The starting design is a nanobody set against a sheet of strands and a neighbouring loop on SecB, a protein-export chaperone from Eubacteriales.

Target sequence: MRITTNYESPLVLKNIMITDGIFKRTEDSLENVELRVNVAHNIEQLSEVEYKITLELSVADPEGKLSVFVKGMAVFETEQENKMLIERNTIAIMFPYFRSYVSTLTTQPGMTPIVLPAMNIVAMLAQKNE

Starting nanobody, numbered sequentially rather than by an antibody scheme: QVQLQESGGGLVQAGGSLRLSCAAAGRTSNILMMGWFRQAPGKEREFVGTMFLGGSSTYYADSVKGRFIISRDNAKNTVYLQMNSLKPEDTAVYYCAAEDPYDNNYDVFQYWGQGTQVTVSS

Here is the predicted structure of the unmutated complex.
Amino acid sequence: MRITTNYESPLVLKNIMITDGIFKRTEDSLENVELRVNVAHNIEQLSEVEYKITLELSVADPEGKLSVFVKGMAVFETEQENKMLIERNTIAIMFPYFRSYVSTLTTQPGMTPIVLPAMNIVAMLAQKNE
Amino acid sequence: QVQLQESGGGLVQAGGSLRLSCAAAGRTSNILMMGWFRQAPGKEREFVGTMFLGGSSTYYADSVKGRFIISRDNAKNTVYLQMNSLKPEDTAVYYCAAEDPYDNNYDVFQYWGQGTQVTVSS
Repeated sequence: MRITTNYESPLVLKNIMITDGIFKRTEDSLENVELRVNVAHNIEQLSEVEYKITLELSVADPEGKLSVFVKGMAVFETEQENKMLIERNTIAIMFPYFRSYVSTLTTQPGMTPIVLPAMNIVAMLAQKNE
Repeated sequence: QVQLQESGGGLVQAGGSLRLSCAAAGRTSNILMMGWFRQAPGKEREFVGTMFLGGSSTYYADSVKGRFIISRDNAKNTVYLQMNSLKPEDTAVYYCAAEDPYDNNYDVFQYWGQGTQVTVSS
């Protein structure tokens, strides 16, 4: 069986997985906790058209009442060598998967699940490139 | 697995300044944040400030905001607490703490130093 489409994408997500999901909290109340989000990534070119992106997402408060850490990877394929397309688009494509996993990790007794807001991924990544 | 050592405590007059250091040794590659806490006699330990190492973002308790500054040495796993405009109520034992998400412990800050005494005379 074959599926064909008239809507081709120049950037194909081949594989995505979460490799680490870690939740820690104290017994303190989480009301009024201010959470900070930090993102780190790495891009590895596997071939002319295949790129592996590793993403680490940390959601924690500075007082140490709650810490959530998620790590994962994805493989993307392009039609031809195109590092710019990869650098500009892949984190934004991966982020919803990580947001969903954070909500899953925080769906439990004694807290309201964390739903990360829409974020300007390009601006956030530009701040880390100094 | 991670050892923290504070230094720099001592006696200082009100209005003065003091800089504390916290050196981290051991398996430090996964530390996400390092912070400072303090405990005065007869009181619960309280938050002072924290630095997230991934971007050097800092956050402070309201009682010290504007007077205390956390910084780090990029070449070393050392964070500093610069304490300015010190008040007698800042008198406490100051502790350094660190968070490593891969540690099997359920606490957020798993690693603690032994503490350093800061005494502010009036």

The binder's CDR3 makes backbone hydrogen bonds to target K24 and rests Y102 on target D20, I22 and F69. In CDR1, L32 lies against target S58 and F69, while framework F47 and CDR2 residues T50, F52 and Y59 surround target P62. All structures and effects here come from computation, not experiment.

In CDR2, Y59->W seems to diminish predicted affinity. The tyrosine lies against target R36 and P62, and with tryptophan the binder has no reliable modelled position. The larger ring may not fit there.

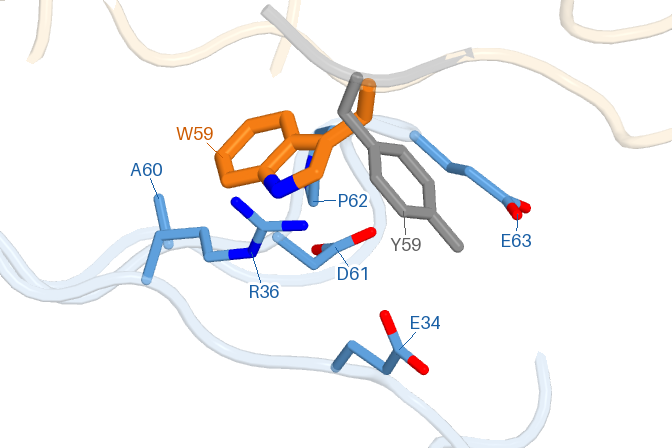
Y59->W overlaid on the earlier pose near target R36 and P62, with the old side chain gray, the new one orange and the target blue. These views use one predicted model apiece and draw its polar contacts as dashes; the text follows the consensus of the predictions, so the two can differ.

For T50->V + Y59->W + Y102->F + Y106->L, the predicted change in binding is a large decrease. No dependable pose emerges. Valine lacks the hydroxyl with which T50 can bond to target P62's backbone, but the mutant also includes the unfavourable tryptophan, so blame cannot be divided.

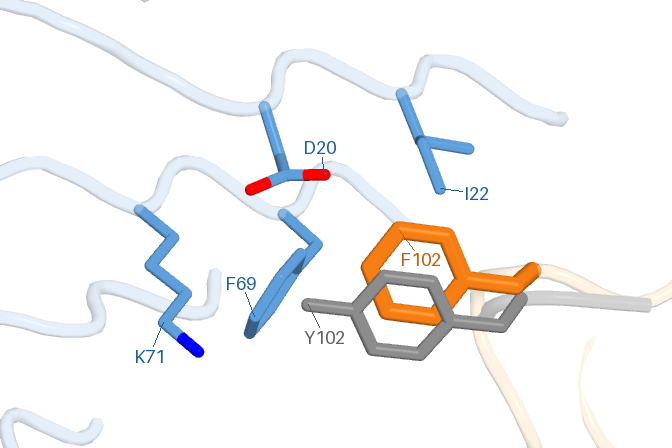
Y102->F beside target D20, I22, F69 and K71.

L32->I + T50->S + G54->Y + Y59->L, placed in the starting design, shifts predicted binding sharply for the worse. Three interface residues change together, two of them at target P62, and the pose is too uncertain to reveal which matters.

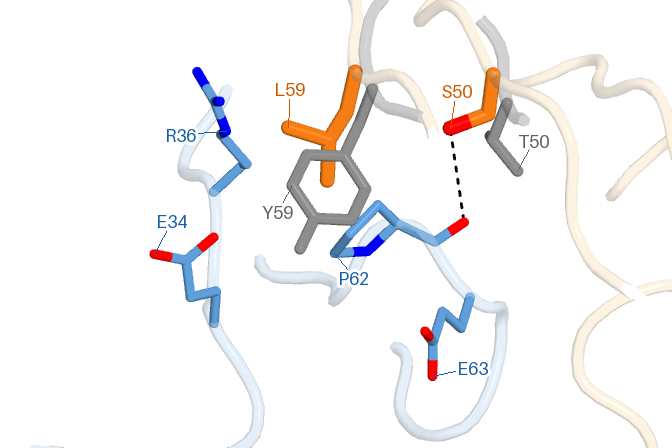
Y59->L and T50->S near target R36, P62 and E63.

Under G55->A, interaction with the target is predicted to be favoured. This CDR2 glycine has no consistent contact, and alanine only grazes target N38 and K128. That explains little, though a methyl group might steady the loop. The mutant becomes the running best.

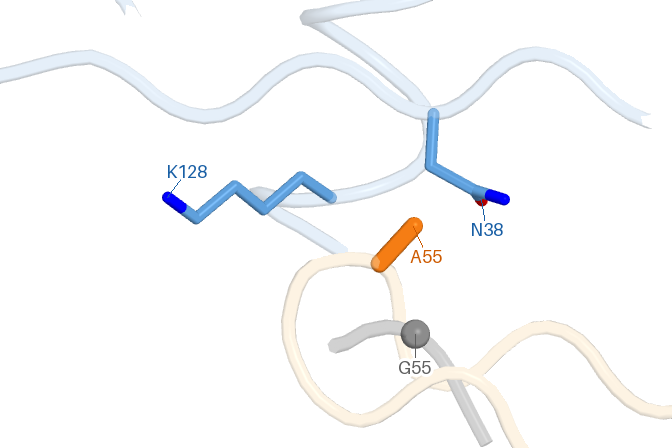
G55->A next to target N38 and K128.

With L32->N, the model gives improved binding. Asparagine keeps leucine's contact with target F69 and hydrogen-bonds to target S58, suggesting that this spot suits a polar partner. Nearby, binder M33 gains contact with target A60, A55 settles against target N38, and F52 trades target R36 for S58. The substitution stays.

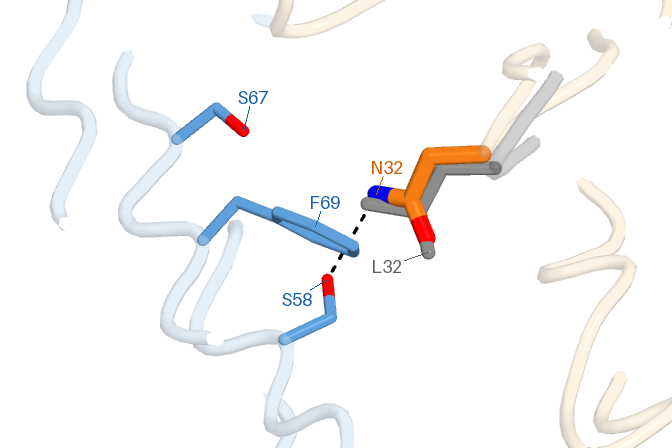
L32->N with target S58, S67 and F69.

Y59->F + D103->N seems to weaken predicted affinity greatly. Phenylalanine holds target R36 but loses P62, while position 103 keeps its backbone bond to target K24. Contacts also vanish between binder A55 and target N38, P101 and target I22, and Y106 and target E27. Neither substitution is isolated here.

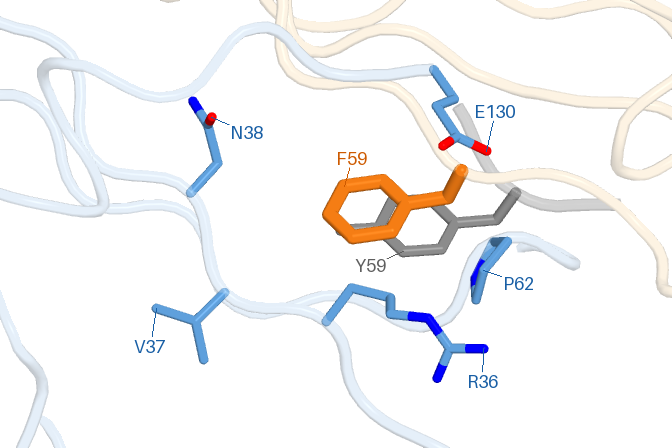
Y59->F among target R36, N38 and P62.

The predicted effect of M33->R + N105->S is an increase in binding. Where methionine touches target A60, arginine hydrogen-bonds to the backbone of target D61 and P62, plausibly anchoring that loop. Serine preserves the backbone bond to target K24. Binder Y59 gains contact with target N38, although T50 loses its bond to target P62, Y106 its bond to target E27, and V108 its contact with target L66. Both substitutions carry forward, with the credit shared.

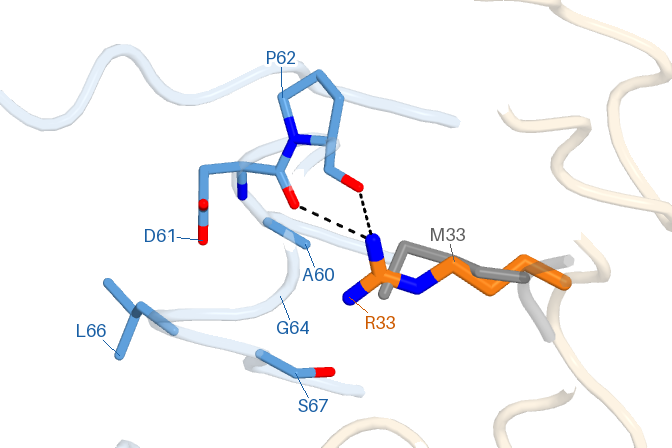
M33->R beside target A60, D61 and P62.

Y102->K, placed in the running best, shifts predicted binding unfavourably. By now the tyrosine hydrogen-bonds to target D20 as well as covering I22 and F69. Lysine forms a salt bridge with D20, but gives up F69 and brings its positive charge near target K71. The new ion pair apparently cannot repay those costs.

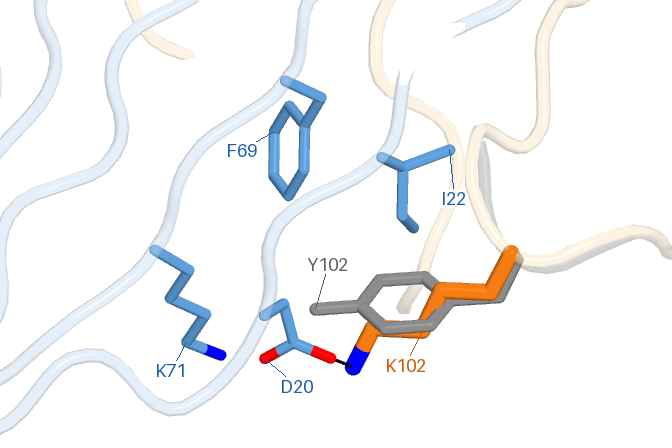
Y102->K with target D20, I22, F69 and K71.

Under F52->L + S57->N + P101->K + Y102->W, interaction is expected to be strongly disfavoured. Both CDR3 residues that lie on target F69 are replaced, along with two CDR2 residues touching target N38. Without a trustworthy pose, the cause stays open.

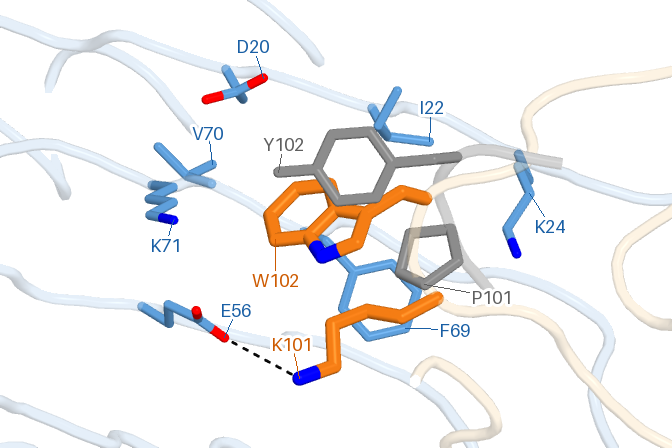
Y102->W and P101->K near target D20, I22, K24 and F69.

For Y102->I + Q110->W, modelled binding is impaired. Isoleucine touches target D20 and F69 but loses the hydrogen bond and the contact with I22. Tryptophan reaches target G64, and binder F109 picks up target K24, K65 and L66, yet P101, D103 and S105 all lose their backbone bonds to K24. The added packing seems a poor exchange for CDR3's original grip.

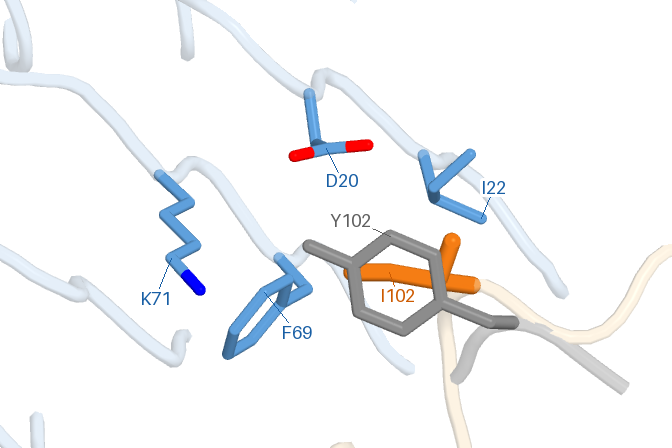
Y102->I facing target D20, I22 and F69.

D103->Y seems to leave predicted affinity about intact. The bond to target K24 uses this residue's backbone, which may be why such a different side chain is tolerated. Binder S105 loses its own bond to K24, and the running best keeps aspartate.

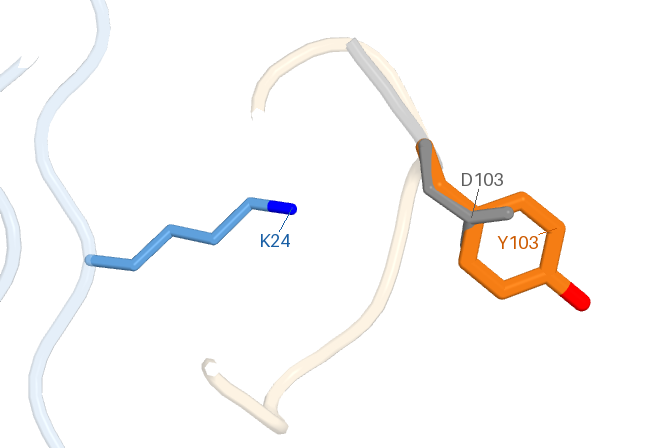
D103->Y alongside target K24.

With G54->R + S56->G + S57->N + Y106->K, the predicted change in binding is an increase. Binder position 54 goes from skimming target A40 and K128 to forming a salt bridge with target E56. Asparagine 57 swaps serine's hydrogen bond to target N38 for one to target Q127, while still lying against N38. Binder A55 gains target V39, and F52 loses target A60. Binder positions 56 and 106 make little or no contact before or after. The new polar pairs are a likely explanation, though neither is tested alone, and all four substitutions join the running best.

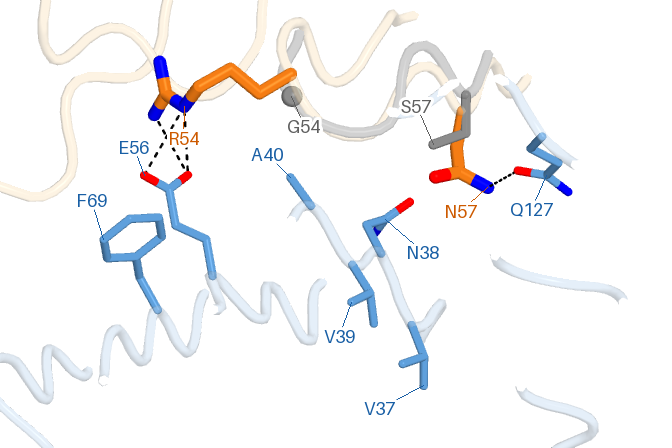
S57->N and G54->R near target N38, E56 and Q127.

Y59->F, placed alone in the running best, moves predicted binding downward. Phenylalanine still touches target R36 and N38 and reaches E130, but loses P62 and tyrosine's hydrogen bond to N38. Binder N57 now bonds to N38, while A55 leaves target V39 and Y102 loses its bond to target D20. The hydroxyl appears to matter.

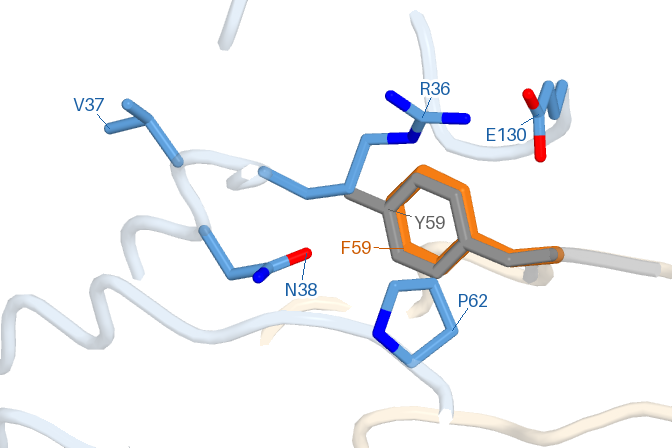
Y59->F with target R36, N38, P62 and E130.

Under T50->A + A55->G + Y102->D + F109->Y, interaction is predicted to be heavily disfavoured. Aspartate gives up tyrosine's packing and sits near the like charge of target D20. Alanine 50 loses target P62, and glycine 55 only brushes target N38 and V39. Binder Y109 and N57 gain hydrogen bonds, but R33 loses one to target P62 and Y59 leaves target N38. Charge repulsion is a plausible contributor among several.

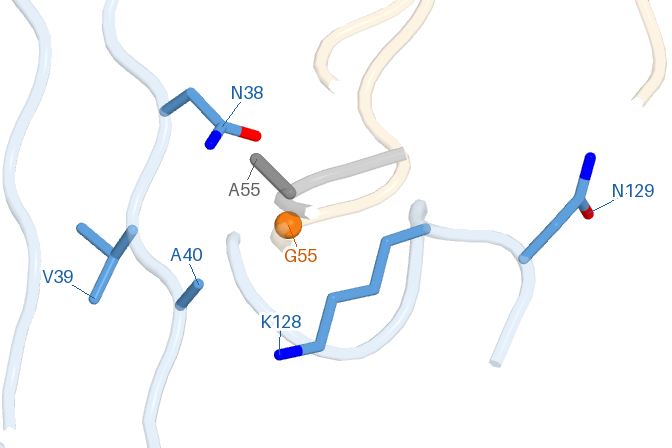
A55->G near target N38, V39 and A40.

For F52->L, the model gives impaired binding. Leucine keeps target N38 but no longer reaches target S58. Although binder N57 gains a bond to N38, A55 loses its packing and R33 its bond to target P62, suggesting that the ring also supports its neighbours.

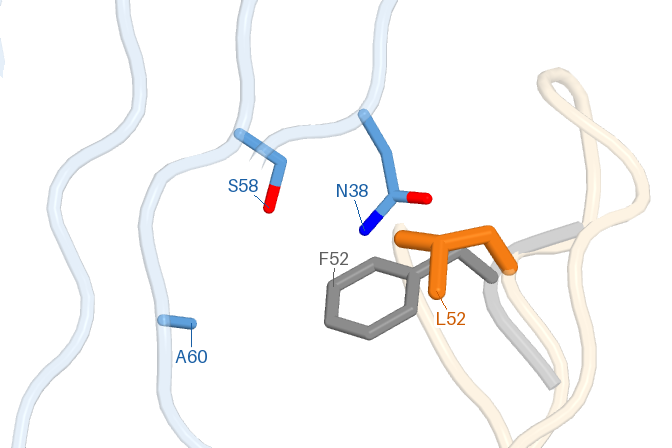
F52->L beside target N38, S58 and A60.

The best design overall carries L32->N + M33->R + G54->R + G55->A + S56->G + S57->N + N105->S + Y106->K. It is predicted to bind far better than the start, with a confidently modelled interface.

Final sequence: QVQLQESGGGLVQAGGSLRLSCAAAGRTSNINRMGWFRQAPGKEREFVGTMFLRAGNTYYADSVKGRFIISRDNAKNTVYLQMNSLKPEDTAVYYCAAEDPYDNSKDVFQYWGQGTQVTVSS

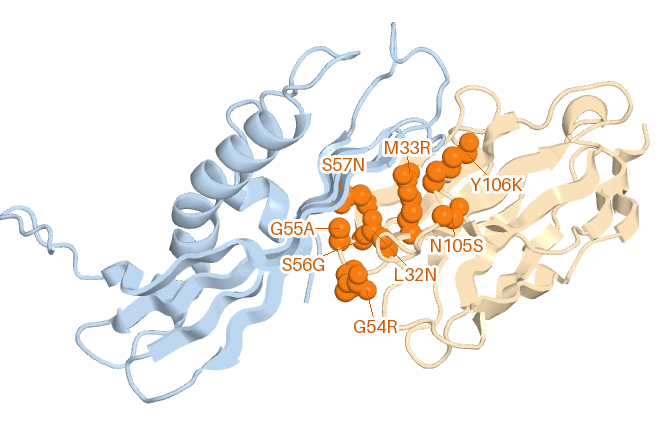
The final complex, with the target pale blue, the binder pale orange and the changed side chains as orange spheres.

The predictions favour a binder that combines aromatic packing with well-placed polar groups. Tyrosine at binder 102 covers target I22 and F69 while bonding to D20, tyrosine at 59 spans target R36, N38 and P62, and phenylalanine at 52 bridges target N38 and S58. Around them, asparagine at 32 suits target S58, and alanine beats glycine at 55. Arginine at 33 for the target's D61–P62 backbone, arginine at 54 for target E56 and asparagine at 57 for target Q127 are also favoured, though only as parts of combined changes.

The predictions also favour preserving CDR3's backbone bonds to target K24, where the side chain at binder 103 has some freedom. They argue against a charge at 102, tryptophan or phenylalanine at 59, and leucine at 52.